# Editing a minibinder against a NifU domain

The binder covers an exposed strand of its target and the neighboring helices, a surface of nonpolar side chains bordered by charges. That target is the NIF system FeS cluster assembly NifU N-terminal domain-containing protein from Bacteria candidate phyla.

Target sequence: MMDIYREEILDHARNPRNRGKVADPTFEFHASNPLCGDTLDLQIKMQGKPPKVSEIAFQANACTVSVAAASMLTEKVKGMTEKELAELDEKDVISWFGGSLTTSRTECALLPLKALRDALKGGEEK

Starting binder, 64 residues: QEYVFTLDGREVVARFEGNTSTRTIGNYEIEMRFRPEIDDIARRILRRLRRRIRRAARRLLRQQ

In silico complex, binder last:
């Protein structure tokens, strides 16, 4: 079965942007799926007042959907503040694929976003 | 510095080892690493994350 991709997403799968490394990242994460062996690494440098994403890079050994999602996401978040990152909408990521993803592919597509938001959720106390 | 508990028959681990936080999102195991010794923004983010995870762990234990 061929997943129907928007032309932009197919371009990102074939020509990933921001694949690489960031020197001295503000934070980074390594994600692994022990059942299938897929991995994703994401490195983020934040700078300024208020802090904004100044550099971002990823590396992945994962399916085409994960690569495309990481490529699109890393382009979208450049220049965003911590608040903007925490408020990113999962529905926007799903819409990049036209809403035809299986459950497991949806998990792959959302992984970079979920990890990024989870790291940056505010420490607001009640 | 590790919070291990059971939720719905599953073991849940929220863990800090130095500048590293680990957790699970879906089928993925996530290790996050910060460099607070050289990055003030990392230090602030890490402090907020530690507080949030500790609060969430306390709420979960009270609900058991």
């Amino acid at each position: 079965m061929m997943d129907i991709y928007r032309e932009e997403i197919l371009d990102h799968a074939r020509n990933p942007r921001n694949r690489g490394k960031v020197a001295d990242p503000t934070f980074e994460f390594h994600a692994s799926n022990p059942l299938c062996g897929d991995t994703l690494d994401l490195q983020i440098k934040m700078q300024g007042k208020p802090p904004k994403v100044s550099e971002i890079a990823f590396q992945a050994n994962a399916c085409t959907v994960s690569v495309a999602a990481a490529s699109m996401l890393t382009e979208k978040v450049k220049g965003m503040t911590e608040k903007e990152l925490a408020e990113l909408d999962e529905k926007d990521v799903i819409s990049w694929f036209g809403g035809s993803l299986t459950t497991s592919r949806t998990e792959c597509a959302l992984l970079p976003l979920k990890a990024l938001r989870d790291a940056l959720k505010g420490g607001e106390e009640k | 510095q590790e919070y291990v508990f059971t939720l719905d028959g599953r073991e849940v681990v929220a863990r800090f080892e130095g500048n590293t936080s680990t957790r699970t999102i879906g089928n993925y195991e996530i290790e996050m690493r910060f460099r607070p010794e050289i990055d003030d923004i990392a230090r602030r983010i890490l402090r907020r994350l530690r507080r949030r995870i500790r609060r969430a762990a306390r709420r979960l234990l009270r609900q058991q």

All structures and binding changes here come from a computational model that judges predicted interfaces, not from measurement. Each mutant is made from the template, the best design so far. Edited residues belong to the binder, and the partners they touch belong to the target.

## Phe34 to Gln, Ile38 to His, Asp39 to Gln

Problem: Phe34 rests on target Phe27 and Ile38 on Asp24, while Asp39 bonds with Thr26 and Lys45. Can neutral polar replacements serve?

Solution: Computed binding goes down sharply, and no reliable pose emerges. Losing aromatic packing and a salt bridge may both contribute.

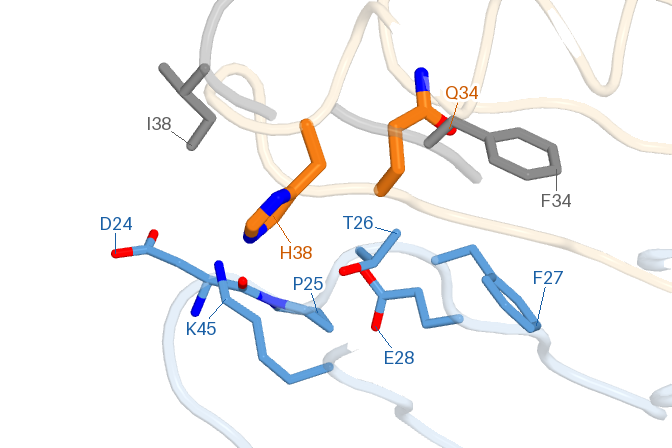
Ile38 to His and Phe34 to Gln are overlaid on the template's pose near Asp24 and Phe27, with old side chains gray, new ones orange and target residues blue. Only one of the repeated predictions is pictured each time, with dashes for its possible hydrogen bonds; the discussion ignores those that don't recur across predictions.

## Ile30 to Val, Ile41 to Leu, Arg48 to Met

Problem: Ile30 touches target Phe29, Ala31 and Leu111, Ile41 lies against Met46 and Pro51, and Arg48 pairs with Glu82. What follows from reshaping two side chains and neutralizing the third?

Solution: Predicted affinity decreases greatly. The new contacts are uncertain, but methionine cannot keep the salt bridge.

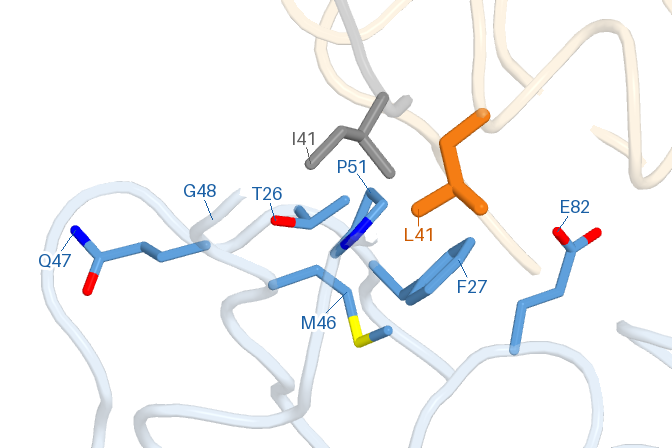
Ile41 to Leu appears beside target Thr26, Met46 and Pro51.

## Tyr28 to Val, Ile41 to Leu, Arg51 to Thr

Problem: Tyr28 spans target Ala31 through Asn33, Glu107 and Leu111. Ile41 touches Met46, and Arg51 has no steady partner. How do these replacements fare?

Solution: The mutant is predicted to bind far worse and cannot be placed reliably. Valine may be too short to replace the ring.

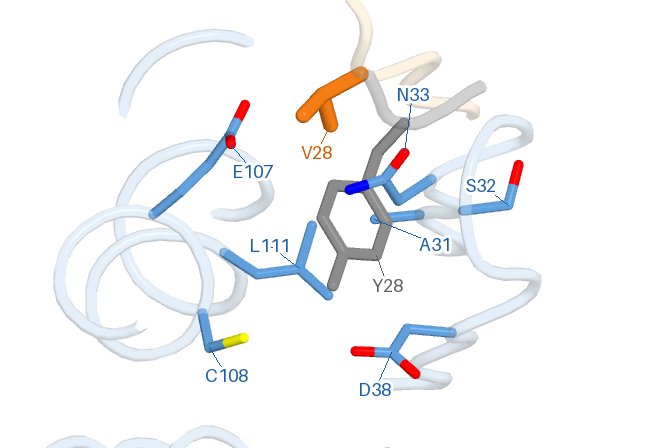
Tyr28 to Val is shown near target Asn33 and Leu111.

## Arg23 to Lys, Asn27 to His, Ile45 to His

Problem: Arg23 pairs with target Asp118, Asn27 hydrogen-bonds to Glu107, and Ile45 sits among Phe27, Glu82 and Leu120. Can lysine and histidine take over?

Solution: The mutant is far inferior by the score, with its pose unresolved. Polar histidine may suit the largely greasy site of Ile45 poorly.

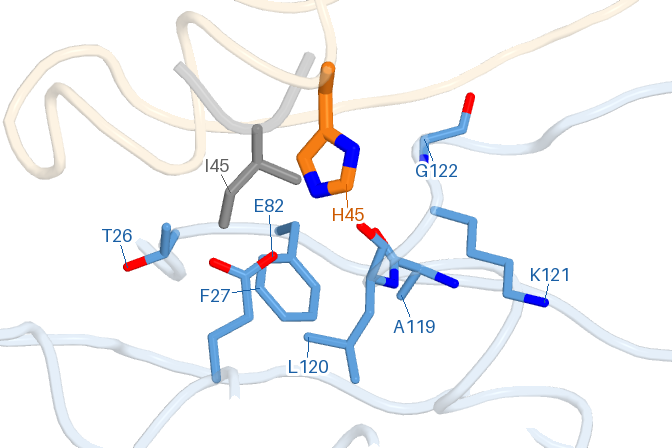
Ile45 to His sits by target Phe27 and Leu120.

## Ile41 to Val, Ile45 to Arg

Problem: Ile41 touches target Met46 and Pro51, while Ile45 meets Phe27, Leu120 and acidic Glu82. What about trimming one and charging the other?

Solution: These edits are expected to hurt badly. No dependable structure results, though burying a charge is a plausible cost.

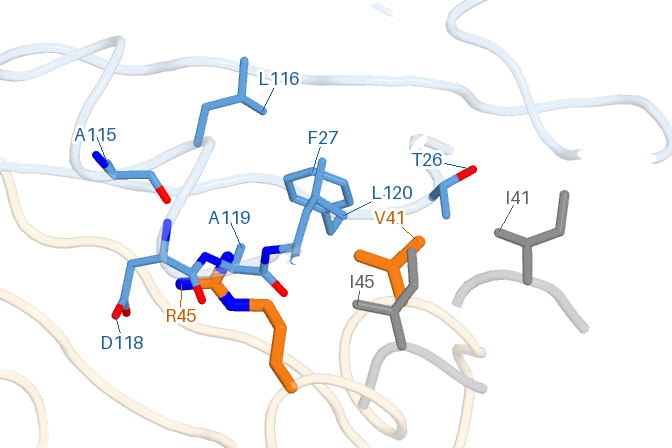
Ile45 to Arg and Ile41 to Val are overlaid on the template's pose near target Thr26, Phe27 and Leu120.

## Glu29 to Arg, Met32 to Ala

Problem: Glu29 pairs its backbone with target Ser32 and touches Pro34. Met32 reaches Phe29, Ala115 and Ala119. What do a reversed charge and a shorter side chain bring?

Solution: Computed binding goes far down, leaving the placement uncertain. Alanine probably leaves a gap between the target's strand and helix.

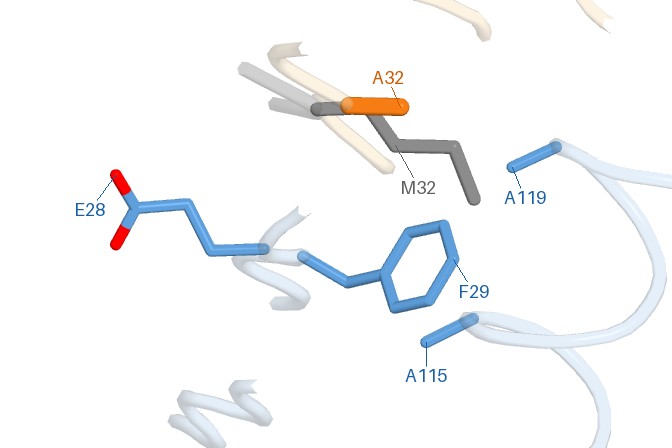
Met32 to Ala faces target Phe29, Ala115 and Ala119.

## Asp39 to Leu, Arg51 to Asn, Arg55 to Asn

Problem: Asp39 bonds with target Thr26 and Lys45, Arg51 lacks a steady contact, and Arg55 grazes Glu125. Do their charges matter?

Solution: Predicted affinity decreases steeply, without a trustworthy pose. Leucine's side chain can make neither of aspartate's polar bonds, which may explain it.

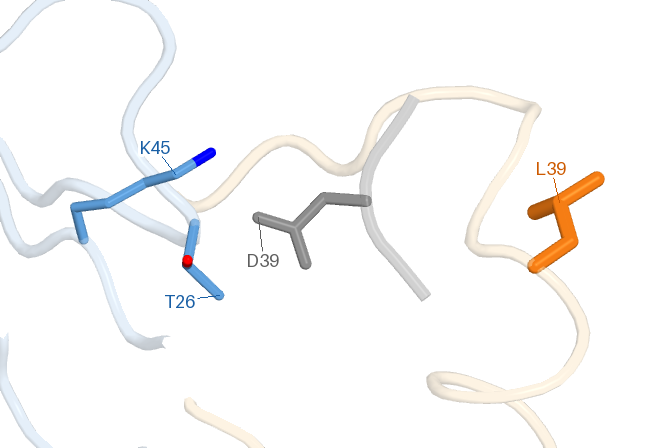
Asp39 to Leu is laid onto the template's pose beside target Thr26 and Lys45.

## Asn27 to Gly, Ile38 to Thr, Ile41 to Val

Problem: Asn27 bonds to target Glu107, Ile38 touches Asp24, and Ile41 meets Met46. What happens when all three shrink?

Solution: The mutant is predicted to bind worse. Reduced packing could be responsible, but its contacts are unresolved.

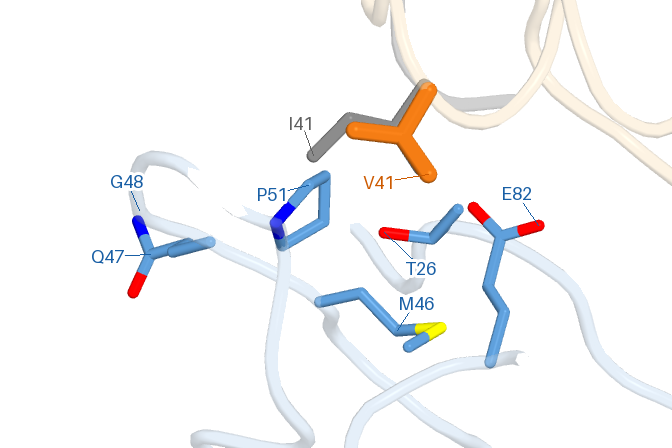
Ile41 to Val lies near target Met46, Gln47 and Pro51.

## Asn27 to Ser, Arg35 to Asn

Problem: Asn27 hydrogen-bonds to target Glu107, while Arg35 only brushes Pro25, Thr26 and Glu28. Do shorter polar residues suit these loops?

Solution: Computed binding goes down, and the pose is unclear. Serine may reach Glu107 less easily.

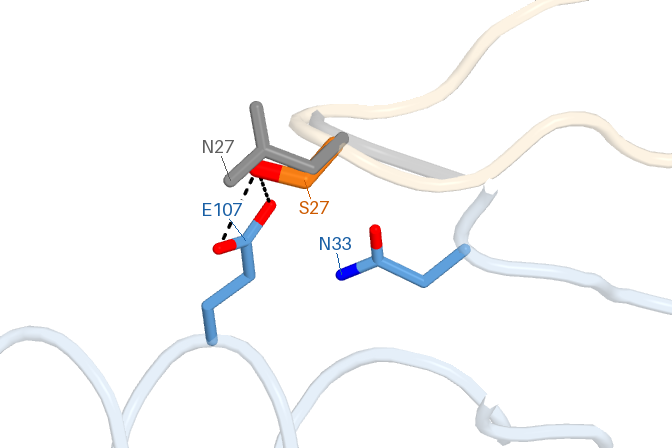
Asn27 to Ser appears with target Asn33 and Glu107.

## Ile30 to Tyr, Arg52 to Leu

Problem: Ile30 nestles against target Phe29, Ala31 and Leu111, and Arg52 forms a salt bridge with Asp118. How do a ring and a leucine compare?

Solution: They are expected to hurt greatly. Crowding and the lost charge are possible causes, with no firm pose to separate them.

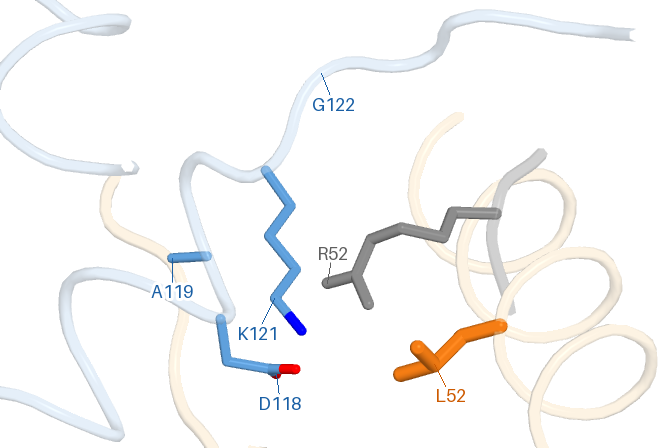
Arg52 to Leu is overlaid on the template's pose near target Asp118 and Lys121.

## Asp39 to Gln, Arg48 to Tyr

Problem: Asp39 pairs with target Lys45, and Arg48 with Glu82. Can neutral hydrogen-bonding groups substitute?

Solution: Predicted affinity decreases sharply. The binder finds no convincing position, perhaps because both salt bridges are removed.

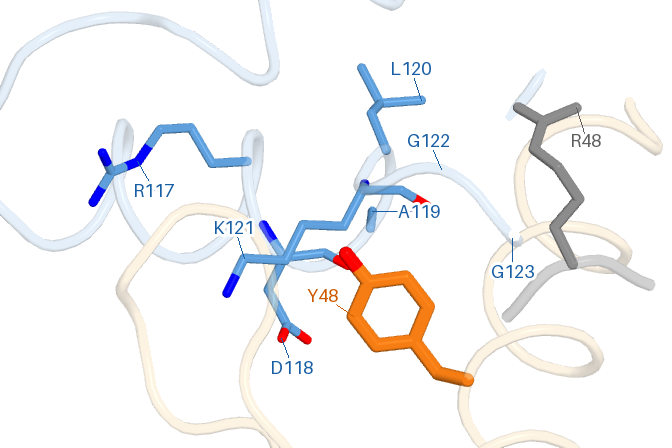
Arg48 to Tyr is laid onto the template's pose near target Lys121 and Gly122.

## Glu31 to Asp, Leu49 to Ala

Problem: Glu31 pairs backbone to backbone with target His30, and Leu49 skims Asp118. What does shortening both do?

Solution: By the score, this mutant is far inferior, and its contacts are uncertain. Aspartate generally favors strands less, so it may disturb the pairing.

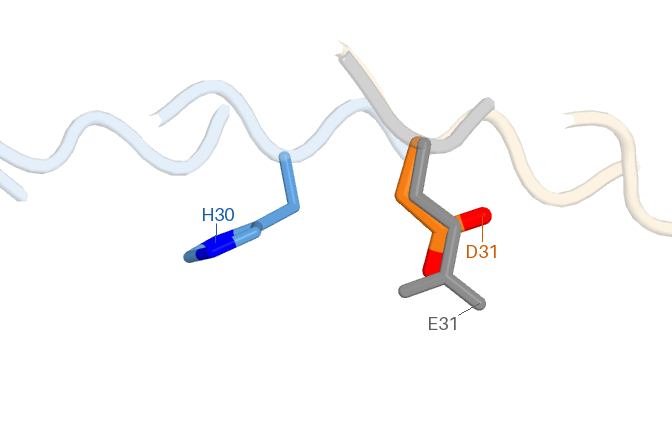
Glu31 to Asp faces target His30.

## Ile25 to Asn, Glu31 to Tyr

Problem: Ile25 leans on target Lys114, and Glu31 bonds to the backbone of His30. How do these strand edits fare?

Solution: Computed binding goes down steeply, with no settled pose. Tyrosine usually suits strands, so lost packing from Ile25 is one suspect.

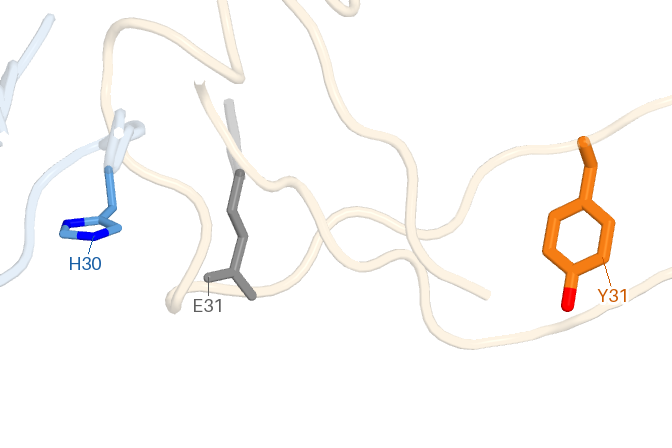
Glu31 to Tyr is overlaid on the template's pose beside target His30.

## Phe5 to Tyr, Glu29 to Arg, Ile30 to Val

Problem: Phe5 has no steady partner, Glu29 meets target Ser32 and Pro34, and Ile30 touches Phe29, Ala31 and Leu111. What does this combination do?

Solution: Predicted affinity increases, and this mutant becomes the template. Tyr5 reaches target Gly122 and Gly123, Arg29 keeps the backbone bond to Ser32, and Val30 retains Phe29. Binder Leu7 gains Asp118 and Lys121, although binder Arg23 loses its salt bridge.

Engaging the binder's first strand may supply the gain. Arg29 and Val30 each appear in an earlier losing mutant, so a combination's result need not apply to each edit.

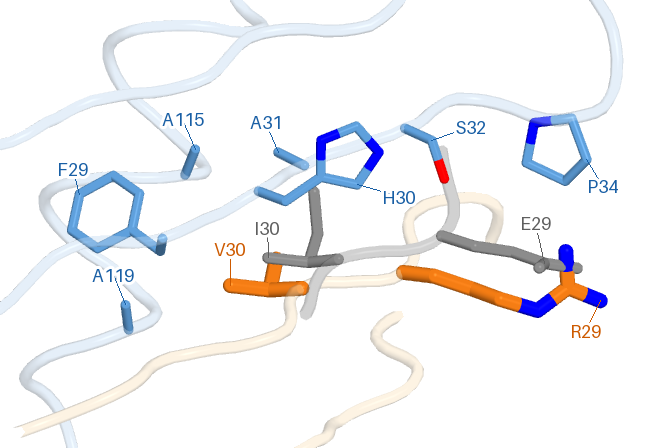
Ile30 to Val and Glu29 to Arg run alongside target Phe29 through Ser32.

## Tyr5 to Ser, Asp39 to His, Arg52 to Ser

Problem: Tyr5 covers target Gly122 and Gly123, Asp39 bonds with Thr26 and Lys45, and Arg52 now touches Gly122. Can other polar groups serve?

Solution: The mutant is predicted to bind worse. His39 and Ser52 bond to the backbones of target Asp24 and Gly122, respectively, but this apparently fails to repay the lost ring packing and Lys45 salt bridge.

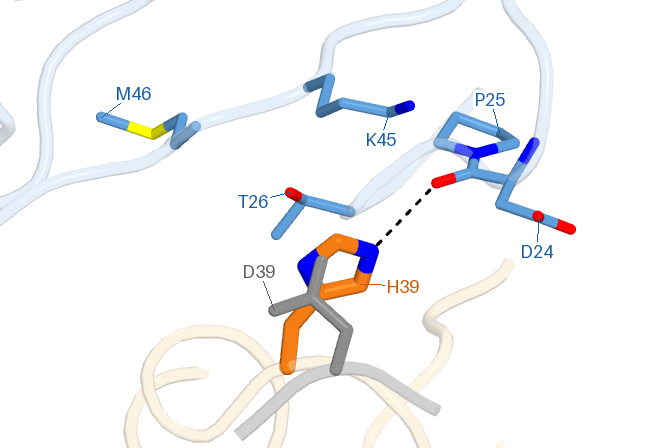
Asp39 to His is shown with target Asp24, Thr26 and Lys45.

## Tyr28 to Phe, Arg35 to Asn

Problem: In this template, Tyr28 touches target Leu111 and Lys114, and Arg35 pairs with Asp24. What comes of removing a hydroxyl and a charge?

Solution: Computed binding goes up greatly, and both edits join the template. Phe28 fits against target Ala31, Ser32, Asn33, Cys108 and Leu111, while Asn35 hydrogen-bonds to the backbones of Pro25 and Thr26.

The plain ring may seat better while asparagine extends the strand pairing. Neither edit is isolated, and Asn35 also occurs in an earlier loss alongside Ser27, so context probably matters.

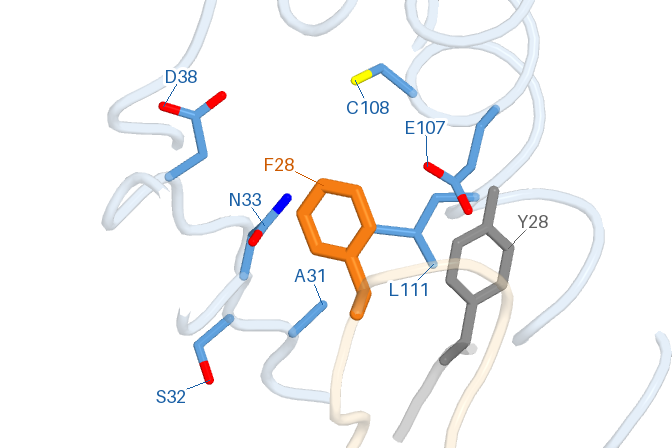
Tyr28 to Phe sits among target Ala31, Asn33, Cys108 and Leu111.

## Arg10 to Glu, Arg23 to Glu, Asn27 to Asp

Problem: Arg10 pairs with target Glu90 but lies near positive Lys114. Arg23 pairs with Asp118, and Asn27 bonds to Glu107. How do three acids fare?

Solution: Predicted affinity decreases greatly. Glu10 loses contact, Glu23 confronts target Asp118, and Asp27 leaves Glu107 for Leu35. Repulsion from the target's acids is the likely cause.

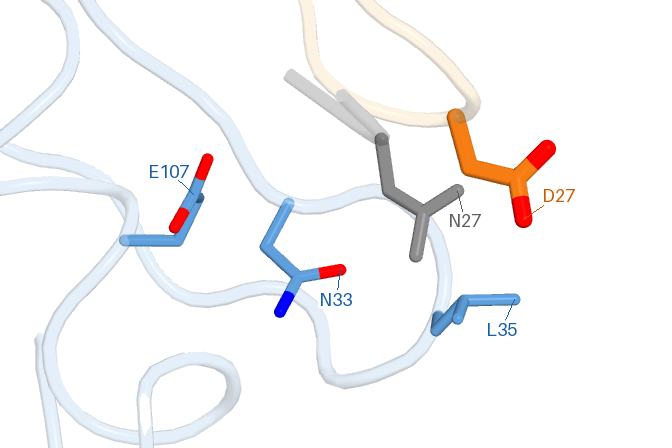
Asn27 to Asp appears near target Leu35 and Glu107.

## Leu7 to Arg, Met32 to Ala, Ile41 to Val

Problem: Leu7 lies on target Arg117, Asp118 and Lys121, Met32 on Ala115 and Ala119, and Ile41 on Thr26, Met46, Gln47 and Pro51. What if one gains charge and two shrink?

Solution: The mutant is predicted to bind far worse. Arg7 and Ala32 make only glancing contacts, and Val41 loses target Gln47, suggesting that too much packing is gone.

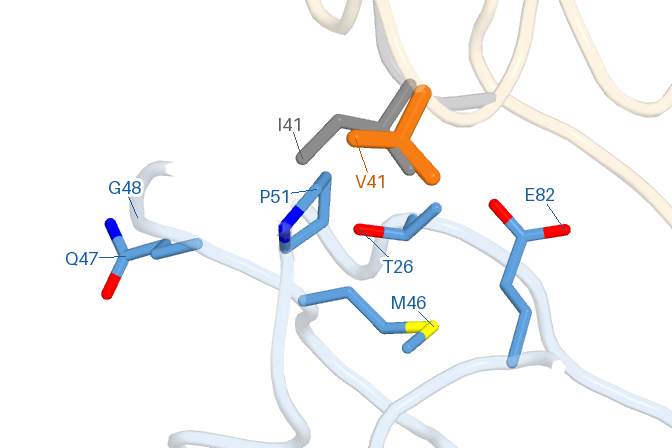
Ile41 to Val is drawn with target Thr26, Met46 and Gln47.

## What this target wants

The best design carries Phe5 to Tyr, Tyr28 to Phe, Glu29 to Arg, Ile30 to Val and Arg35 to Asn. It is predicted to bind far better than the start, with a confidently modelled interface.

Final sequence: QEYVYTLDGREVVARFEGNTSTRTIGNFRVEMRFNPEIDDIARRILRRLRRRIRRAARRLLRQQ

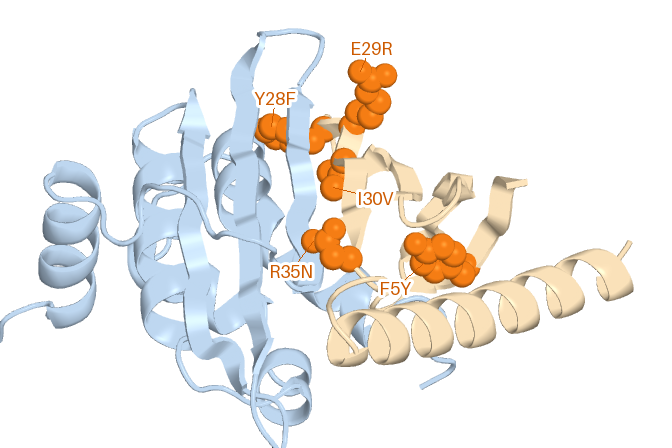
The final complex shows the target in pale blue and the binder in pale orange, with side chains changed from the start as orange spheres.

The predictions favor a binder strand that pairs through positions 29, 31 and 33 with target Ser32, His30 and Glu28, extended by binder Asn35. Nonpolar binder side chains support it: rings at 28 and 34, a small branched residue at 30, methionine at 32, and isoleucines at 25, 41 and 45. Binder Tyr5 and Leu7 cover the end of the target's last helix.

Around this core, the predictions favor complementary polar partners: binder Asp39 for target Lys45, Asn27 for Glu107, and arginines at 10, 23 and 48 for Glu90, Asp118 and Glu82. They disfavor cutting Met32 back to alanine, making position 45 polar, removing the charge at 39, and placing acids opposite the target's acids. Because every mutant combines edits, each single-position preference remains an inference.